Design review of a minibinder against a Bacteroidota transposase protein

The target is a transposase IS200-like domain-containing protein from Bacteroidota.

Target sequence, possibly a single domain of the protein: MSDSYQIKNQQGIYFLTFQIVGWVDIFSRQVYREIIVDSFKYCIENKQLKVHAFVVMSNHVHCILSTEMILSDIVRDFKKHTSKQILRNCFDFL

Starting binder sequence: PIEEEIIPLPPDDDVSAEELAEALIRLMEGVGRGSRKEAERLREMAARDPRFRRALRRMVREVRRQ

Co-folded model of the target and the binder:
Amino acid sequence: MSDSYQIKNQQGIYFLTFQIVGWVDIFSRQVYREIIVDSFKYCIENKQLKVHAFVVMSNHVHCILSTEMILSDIVRDFKKHTSKQILRNCFDFL
Amino acid sequence: PIEEEIIPLPPDDDVSAEELAEALIRLMEGVGRGSRKEAERLREMAARDPRFRRALRRMVREVRRQ
């Protein structure tokens, strides 16, 4: 049985799930769904990300991604950008 | 924090690209997000790229589980 999947081919097409830990229904609010879209746009425009399909669920996102660059770096950058925007909106709301 | 998981792709099978694209769009329509243009794009990609077709099949299955 193989180990957990890793991104062996950085230019390949991958199905990924991003889960927001500790906030069961974060994406029931439109502002947080919009953060996911904005983070994809940021990576498309600045990191050469290709988003082939995505679906936003209550606390995770399913997506099919690729890049001509290094996908593992883009995944890291997507997570950082998204986390920063979520925290910013959470503090502004309070 | 955000945790990612790379989802393993299933083996190829006989399910057509058209059926997969329509299944995903109908799942998205349940939340008011599907469109005919999106279905056409997904269908074309799935027909052209076997790896995308496998990924799309897995995505439909994962969305249905929830």

All structures and binding changes described here come from a model's predictions, and none has been measured.

Trial 1 makes the mutations Glu3Asn/Leu9Asn in the starting binder, and computed binding goes down. Binder Glu3 sits in the N-terminal strand, pairing its backbone with target Gln19 and resting against target Val21, while loop residue Leu9 only grazes target Phe15. The variant has no reliable pose, so its contacts are unknown. The starting binder remains the template, the best design so far, on which each trial builds.

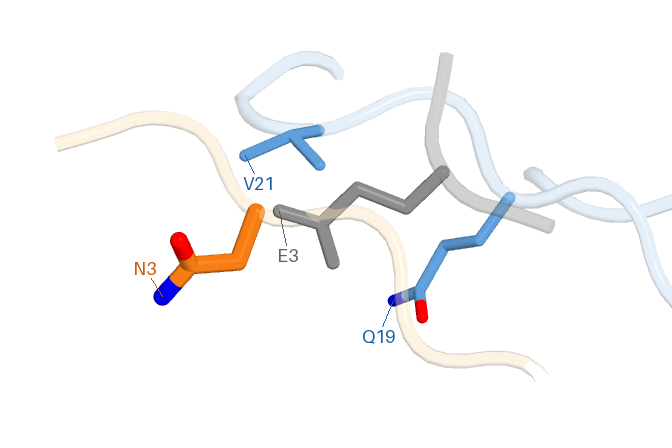
Glu3Asn is overlaid on the template's pose near target Gln19 and Val21, with the old side chain gray, the new one orange and target residues blue. The close-ups each come from a single predicted structure, whose polar contacts are dashed; the text counts only contacts that most of the models share.

Trial 2, Leu56Asp/Glu62Tyr, is predicted to impair binding severely. In the template's third helix, Leu56 lies against target Ile64 and Glu62 against target Phe15. A carboxylate beside isoleucine is plausibly costly, but the model cannot place the variant with confidence, and the tyrosine may share the blame.

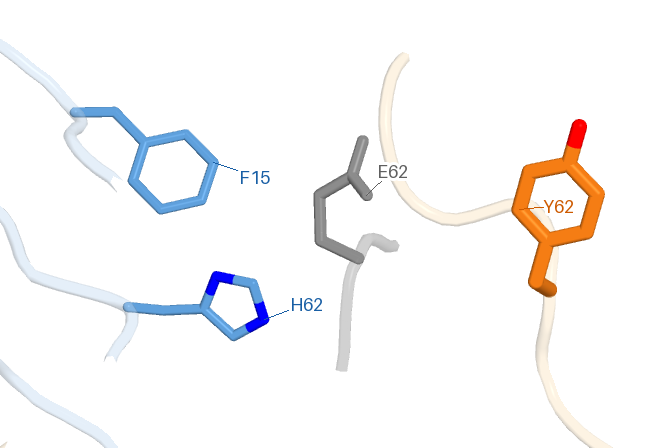
Glu62Tyr is overlaid on the template's pose beside target Phe15 and His62.

Trial 3 introduces Ile2Met/Glu5Arg/Ile7Leu, and the modelled interaction gets stronger. Binder Met2 keeps the isoleucine's contacts with target Phe18, Ile20, Lys79 and Thr82, and trades target Ser83 for Phe78, perhaps because its flexible side chain reaches farther. Binder Arg5 and Leu7 preserve the backbone hydrogen bonds to target Thr17 and Phe15. Elsewhere, binder Arg33 now meets target Val56, and binder Glu62 meets target His62. No mutation can be credited alone, and all three enter the template.

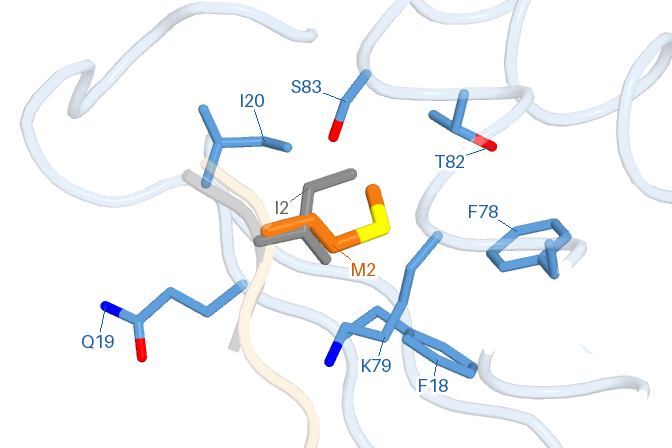
Ile2Met is shown among target Phe18, Ile20, Phe78, Lys79, Thr82 and Ser83.

For trial 4, Glu4Pro/Arg5Gln/Arg51Asp, the predicted effect is negative. Binder Glu4 forms a salt bridge with target Lys79 and lies along target Phe18 and Val75, while binder Arg51 hydrogen-bonds to the backbone of target Ile13. The new pose is uncertain, but proline cannot form that bridge and generally suits strands poorly.

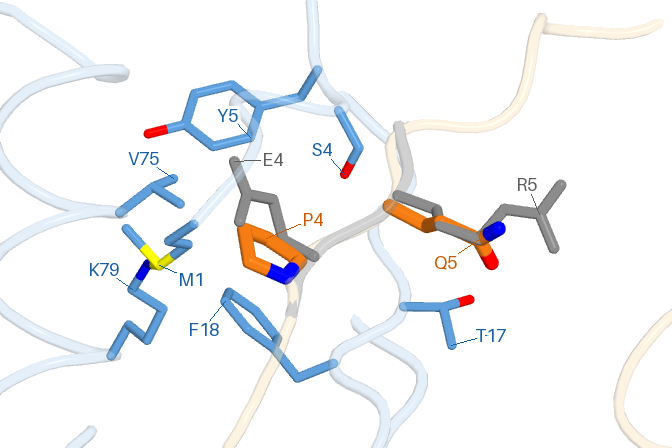
Glu4Pro/Arg5Gln appears with target Thr17, Phe18, Val75 and Lys79.

Trial 5, Arg51Trp/Glu62Ala, is predicted to be harmful. It replaces the arginine that bonds to target Ile13 and shortens a side chain touching target Phe15 and His62. Either could loosen the binder's third helix, though there is no dependable structure to confirm it.

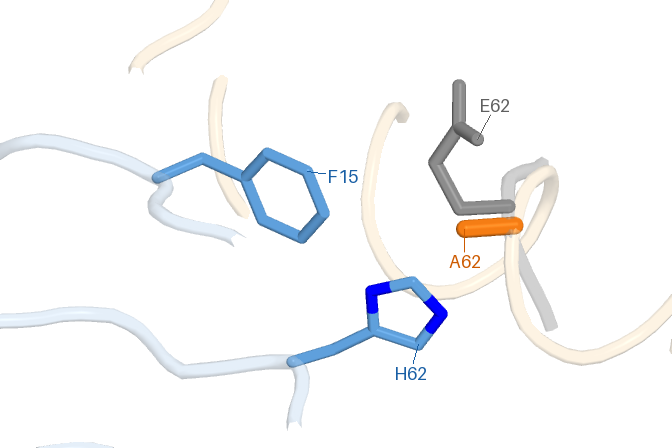
Glu62Ala is shown beside target Phe15 and His62.

With Ile6Arg/Pro8Phe in trial 6, computed binding goes down sharply. Binder Ile6 nestles among target Tyr5, Ile7, Tyr14 and Leu16, and binder Pro8 leans on target Tyr5. This largely hydrophobic patch probably accommodates a charge badly, although the variant's placement is unresolved.

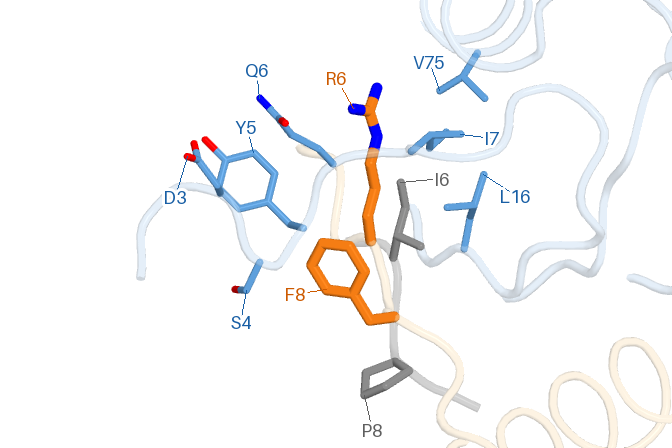
Ile6Arg/Pro8Phe appears with target Tyr5, Ile7, Leu16 and Val75.

Trial 7 tests Glu4Asp/Ala55His, and the modelled interaction gets weaker. Aspartate keeps the charge but may be too short to reach target Lys79 well, while histidine adds bulk where binder Ala55 meets target Ile64. Without a trustworthy pose, both explanations remain inferences.

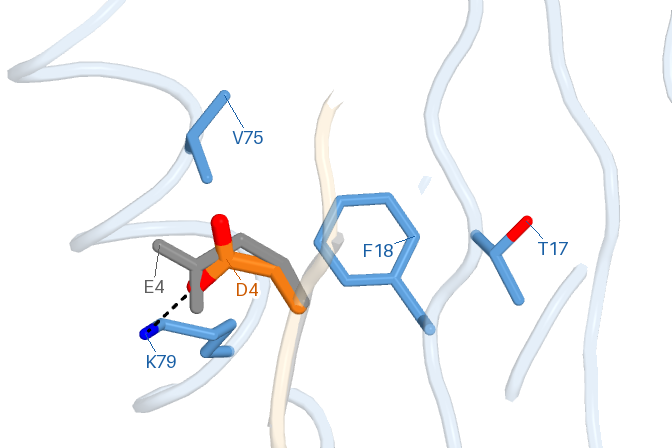
Glu4Asp is shown near target Thr17, Phe18, Val75 and Lys79.

In trial 8, Glu4Tyr/Arg5Met/Pro8Thr, the predicted effect is strongly negative. The binder gives up both the charge partner of target Lys79 and the proline ring against target Tyr5. These losses may matter, but the model settles on no clear binding mode.

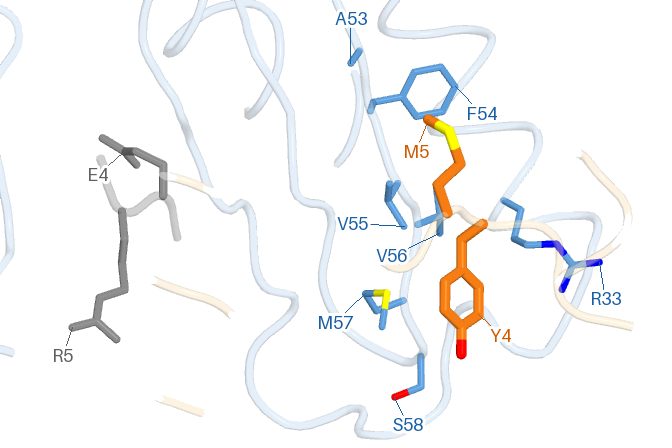
Glu4Tyr/Arg5Met is overlaid on the template's pose, with target Arg33 and Ala53 through Ser58 drawn.

Trial 9, Met28Ser/Glu62Met, is predicted to be very harmful. Met28, in the binder's first helix, covers target Val55, which a small polar serine probably cannot do. The new contacts are unknown. Binder Glu62, beside target Phe15 and His62, has now been replaced in three weaker variants, though never alone.

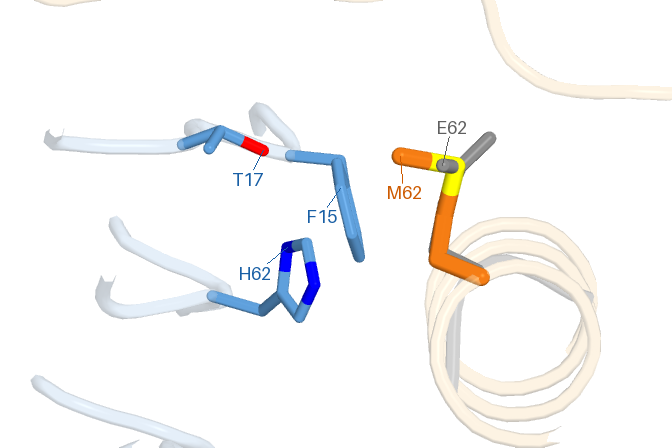
Glu62Met appears beside target Phe15, Thr17 and His62.

Trial 10 brings Pro1Met/Ile6Asp/Arg58Tyr, and computed binding drops steeply. In the template, Pro1 makes a backbone hydrogen bond with target Val21, and Arg58 lies against target Phe15. No reliable complex emerges, but a charge in the hydrophobic site of binder Ile6 is again a likely liability.

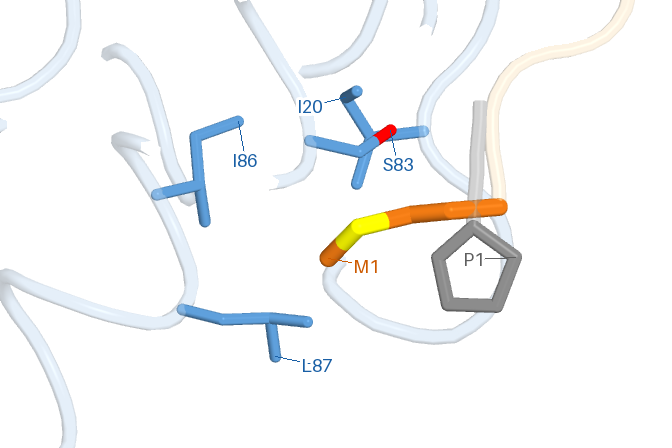
Pro1Met is shown with target Ile20, Ser83, Ile86 and Leu87.

With Ile6Asn/Leu24Gly/Phe52Thr in trial 11, the modelled interaction gets much weaker. Binder position 6 turns polar, the ring against target His52 and Ile64 disappears, and a leucine that brushes target Val55 becomes glycine, which tends to destabilize helices. Any of these could contribute, and the pose is too uncertain to separate them.

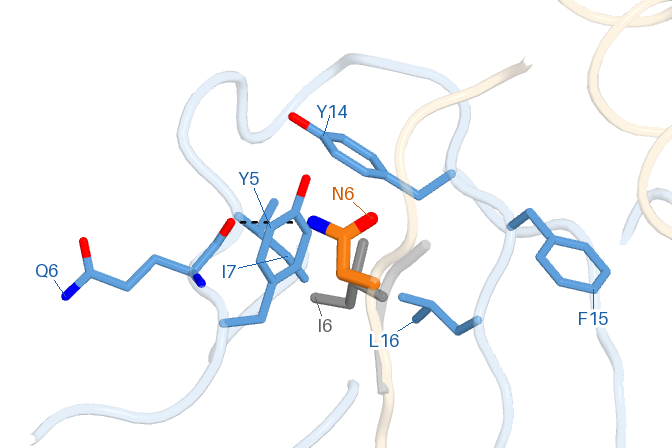
Ile6Asn appears among target Tyr5, Ile7, Tyr14 and Leu16.

Trial 12, Pro8Arg/Ala55Val, is predicted to impair binding greatly. Compact residues against target Tyr5 and Ile64 give way to a long charged side chain and a branched one less suited to a helix. Both sites may prefer their original shapes, though the variant cannot be positioned reliably.

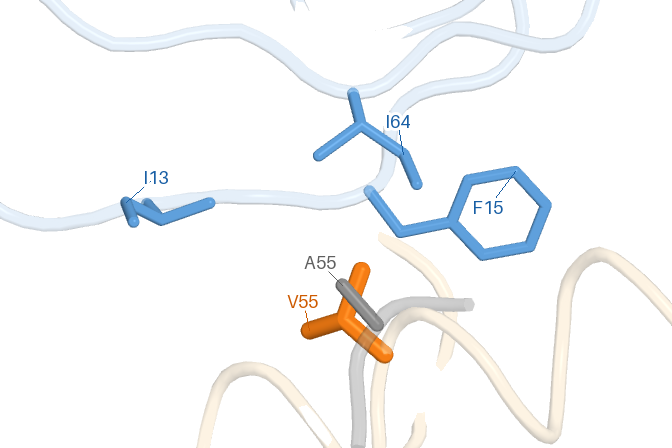
Ala55Val is shown near target Ile13, Phe15 and Ile64.

Trial 13 makes Leu24Ala/Arg33Tyr, and computed binding goes up. Binder Arg33, in a loop, touches target Val56 but sits close to the like charge of the target's own Arg33. Tyrosine presumably relieves that repulsion, and it rests against target Phe54. Binder Ala24 gives up only a marginal contact with target Val55, which binder Val31 now touches. The two effects are not separated, and both mutations join the template.

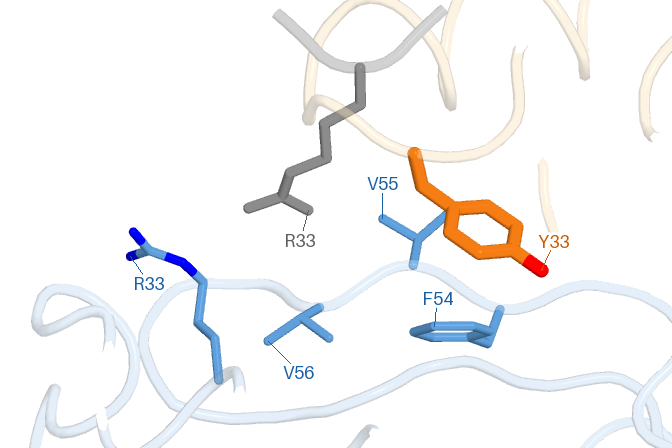
Binder Arg33Tyr appears with target Arg33, Phe54, Val55 and Val56.

Trial 14 tests Val31Asn/Met59Phe, and the modelled interaction gets much stronger. Binder Asn31 keeps the valine's contact with target Val55, touches target Val56 and hydrogen-bonds to its backbone, and bonds through its own backbone to target Arg33. Binder Phe59 retains target Phe15, Ala53, His62 and Ile64, and exchanges target Cys63 for Phe54 and Val55. A broad ring plausibly covers this sheet surface better, but either mutation could drive the gain. Elsewhere, binder Arg41 gains a hydrogen bond to target His52, binder Phe52 and Val63 reach target Ile13 and His62 respectively, and binder Met28 leaves target Val55. Both mutations are carried forward.

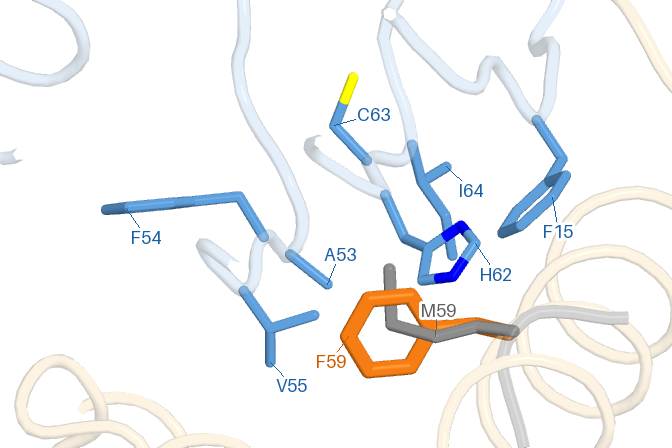
Met59Phe is shown with target Phe15, Ala53, Phe54, Val55, His62 and Ile64.

For trial 15, Met2Asn/Gln66Met, the predicted effect is negative. Binder Asn2 hydrogen-bonds to target Ser83 and the backbone of target Lys79, but loses the methionine's contacts with target Phe18 and Thr82. Binder Met66 stays against target Met57 while losing the hydrogen bond to target His60, and binder Ile6 slips off target Tyr5. The new polar bonds apparently do not repay these losses.

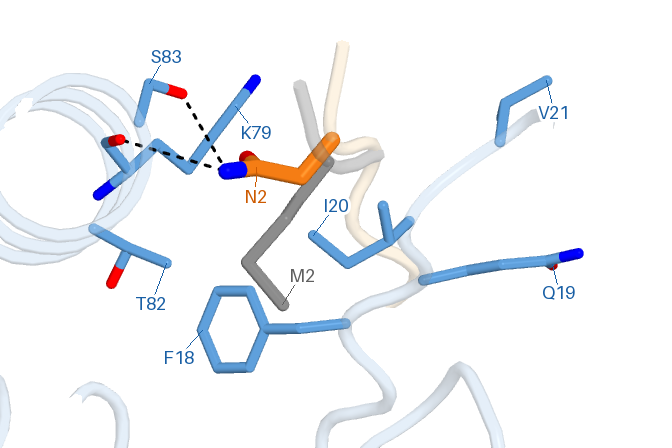
Met2Asn appears among target Phe18, Ile20, Lys79, Thr82 and Ser83.

Trial 16, Phe52Tyr/Arg58Gln, is predicted to impair binding. Both positions keep their partners: target Ile13 and His52 for the ring, and target Phe15 for the glutamine. Binder Arg51 loses its hydrogen bond to target Ile13, which may contribute, but the contacts at the mutated sites do not explain the result.

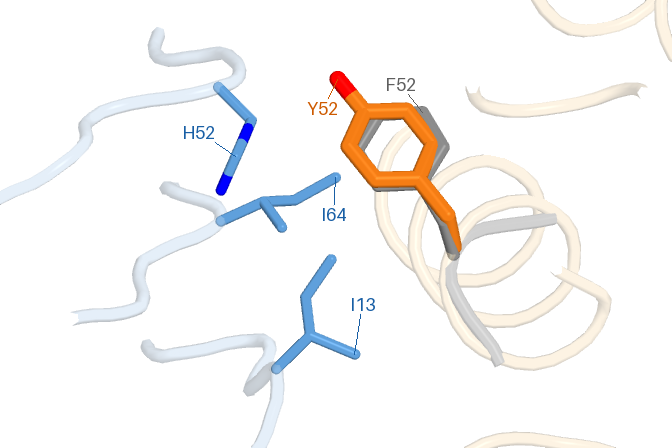
Phe52Tyr is shown beside target Ile13, His52 and Ile64.

Trial 17 introduces Pro1Leu/Ile6Trp, and computed binding stays about the same. Binder Leu1 keeps the backbone bond to target Val21 and adds contacts with target Ser83, Ile86 and Leu87. Binder Trp6 retains target Ile7 and Leu16 and reaches target Tyr14, Leu71, Ser72 and Val75, but both it and binder Pro8 lose target Tyr5. The gains and losses may cancel, and the template is unchanged.

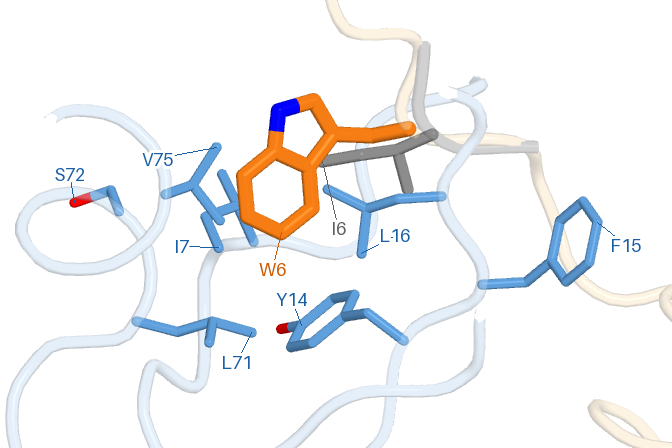
Ile6Trp appears among target Ile7, Tyr14, Leu16, Leu71, Ser72 and Val75.

The best design is that of trial 14, carrying Ile2Met/Glu5Arg/Ile7Leu/Leu24Ala/Val31Asn/Arg33Tyr/Met59Phe. Its predicted binding is far stronger than the starting binder's, and its interface is modelled with confidence.

Final binder sequence: PMEERILPLPPDDDVSAEELAEAAIRLMEGNGYGSRKEAERLREMAARDPRFRRALRRFVREVRRQ

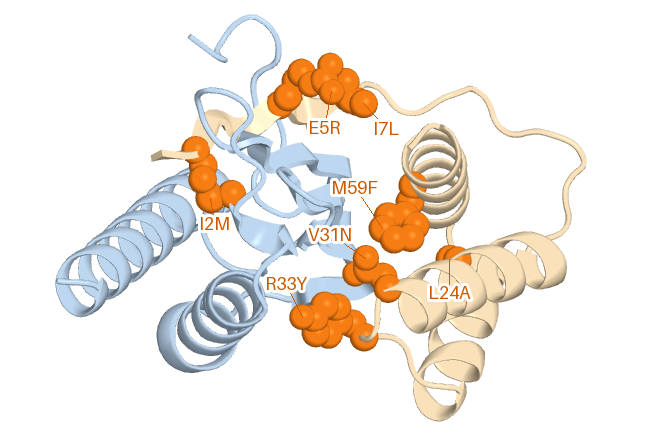
The whole final complex is shown with the target pale blue, the binder pale orange and side chains that differ from the start as orange spheres.

The predictions favor a binder strand whose positions 1, 3, 5 and 7 pair with the backbone of target Val21, Gln19, Thr17 and Phe15. Along it, they prefer hydrophobic side chains at 2 and 6, with room for tryptophan at 6, glutamate at 4 facing target Lys79, and proline just beyond at 8.

On the binder's helices and loops, they favor phenylalanine at 52 and 59 over the target's sheet, alanine at 55 and leucine at 56 against target Ile64, and methionine at 28 and tyrosine at 33 against target Phe54. Binder Asn31, Arg41, Arg51 and Gln66 supply the surrounding hydrogen bonds.

Because every trial combines mutations, these preferences are inferred. The predictions argue against polar or charged residues in the hydrophobic sites at binder positions 2, 6, 28, 52 and 56, added bulk at 55, a positive charge near target Arg33, and casual replacement of binder Glu4, Pro8, Arg51 or Glu62.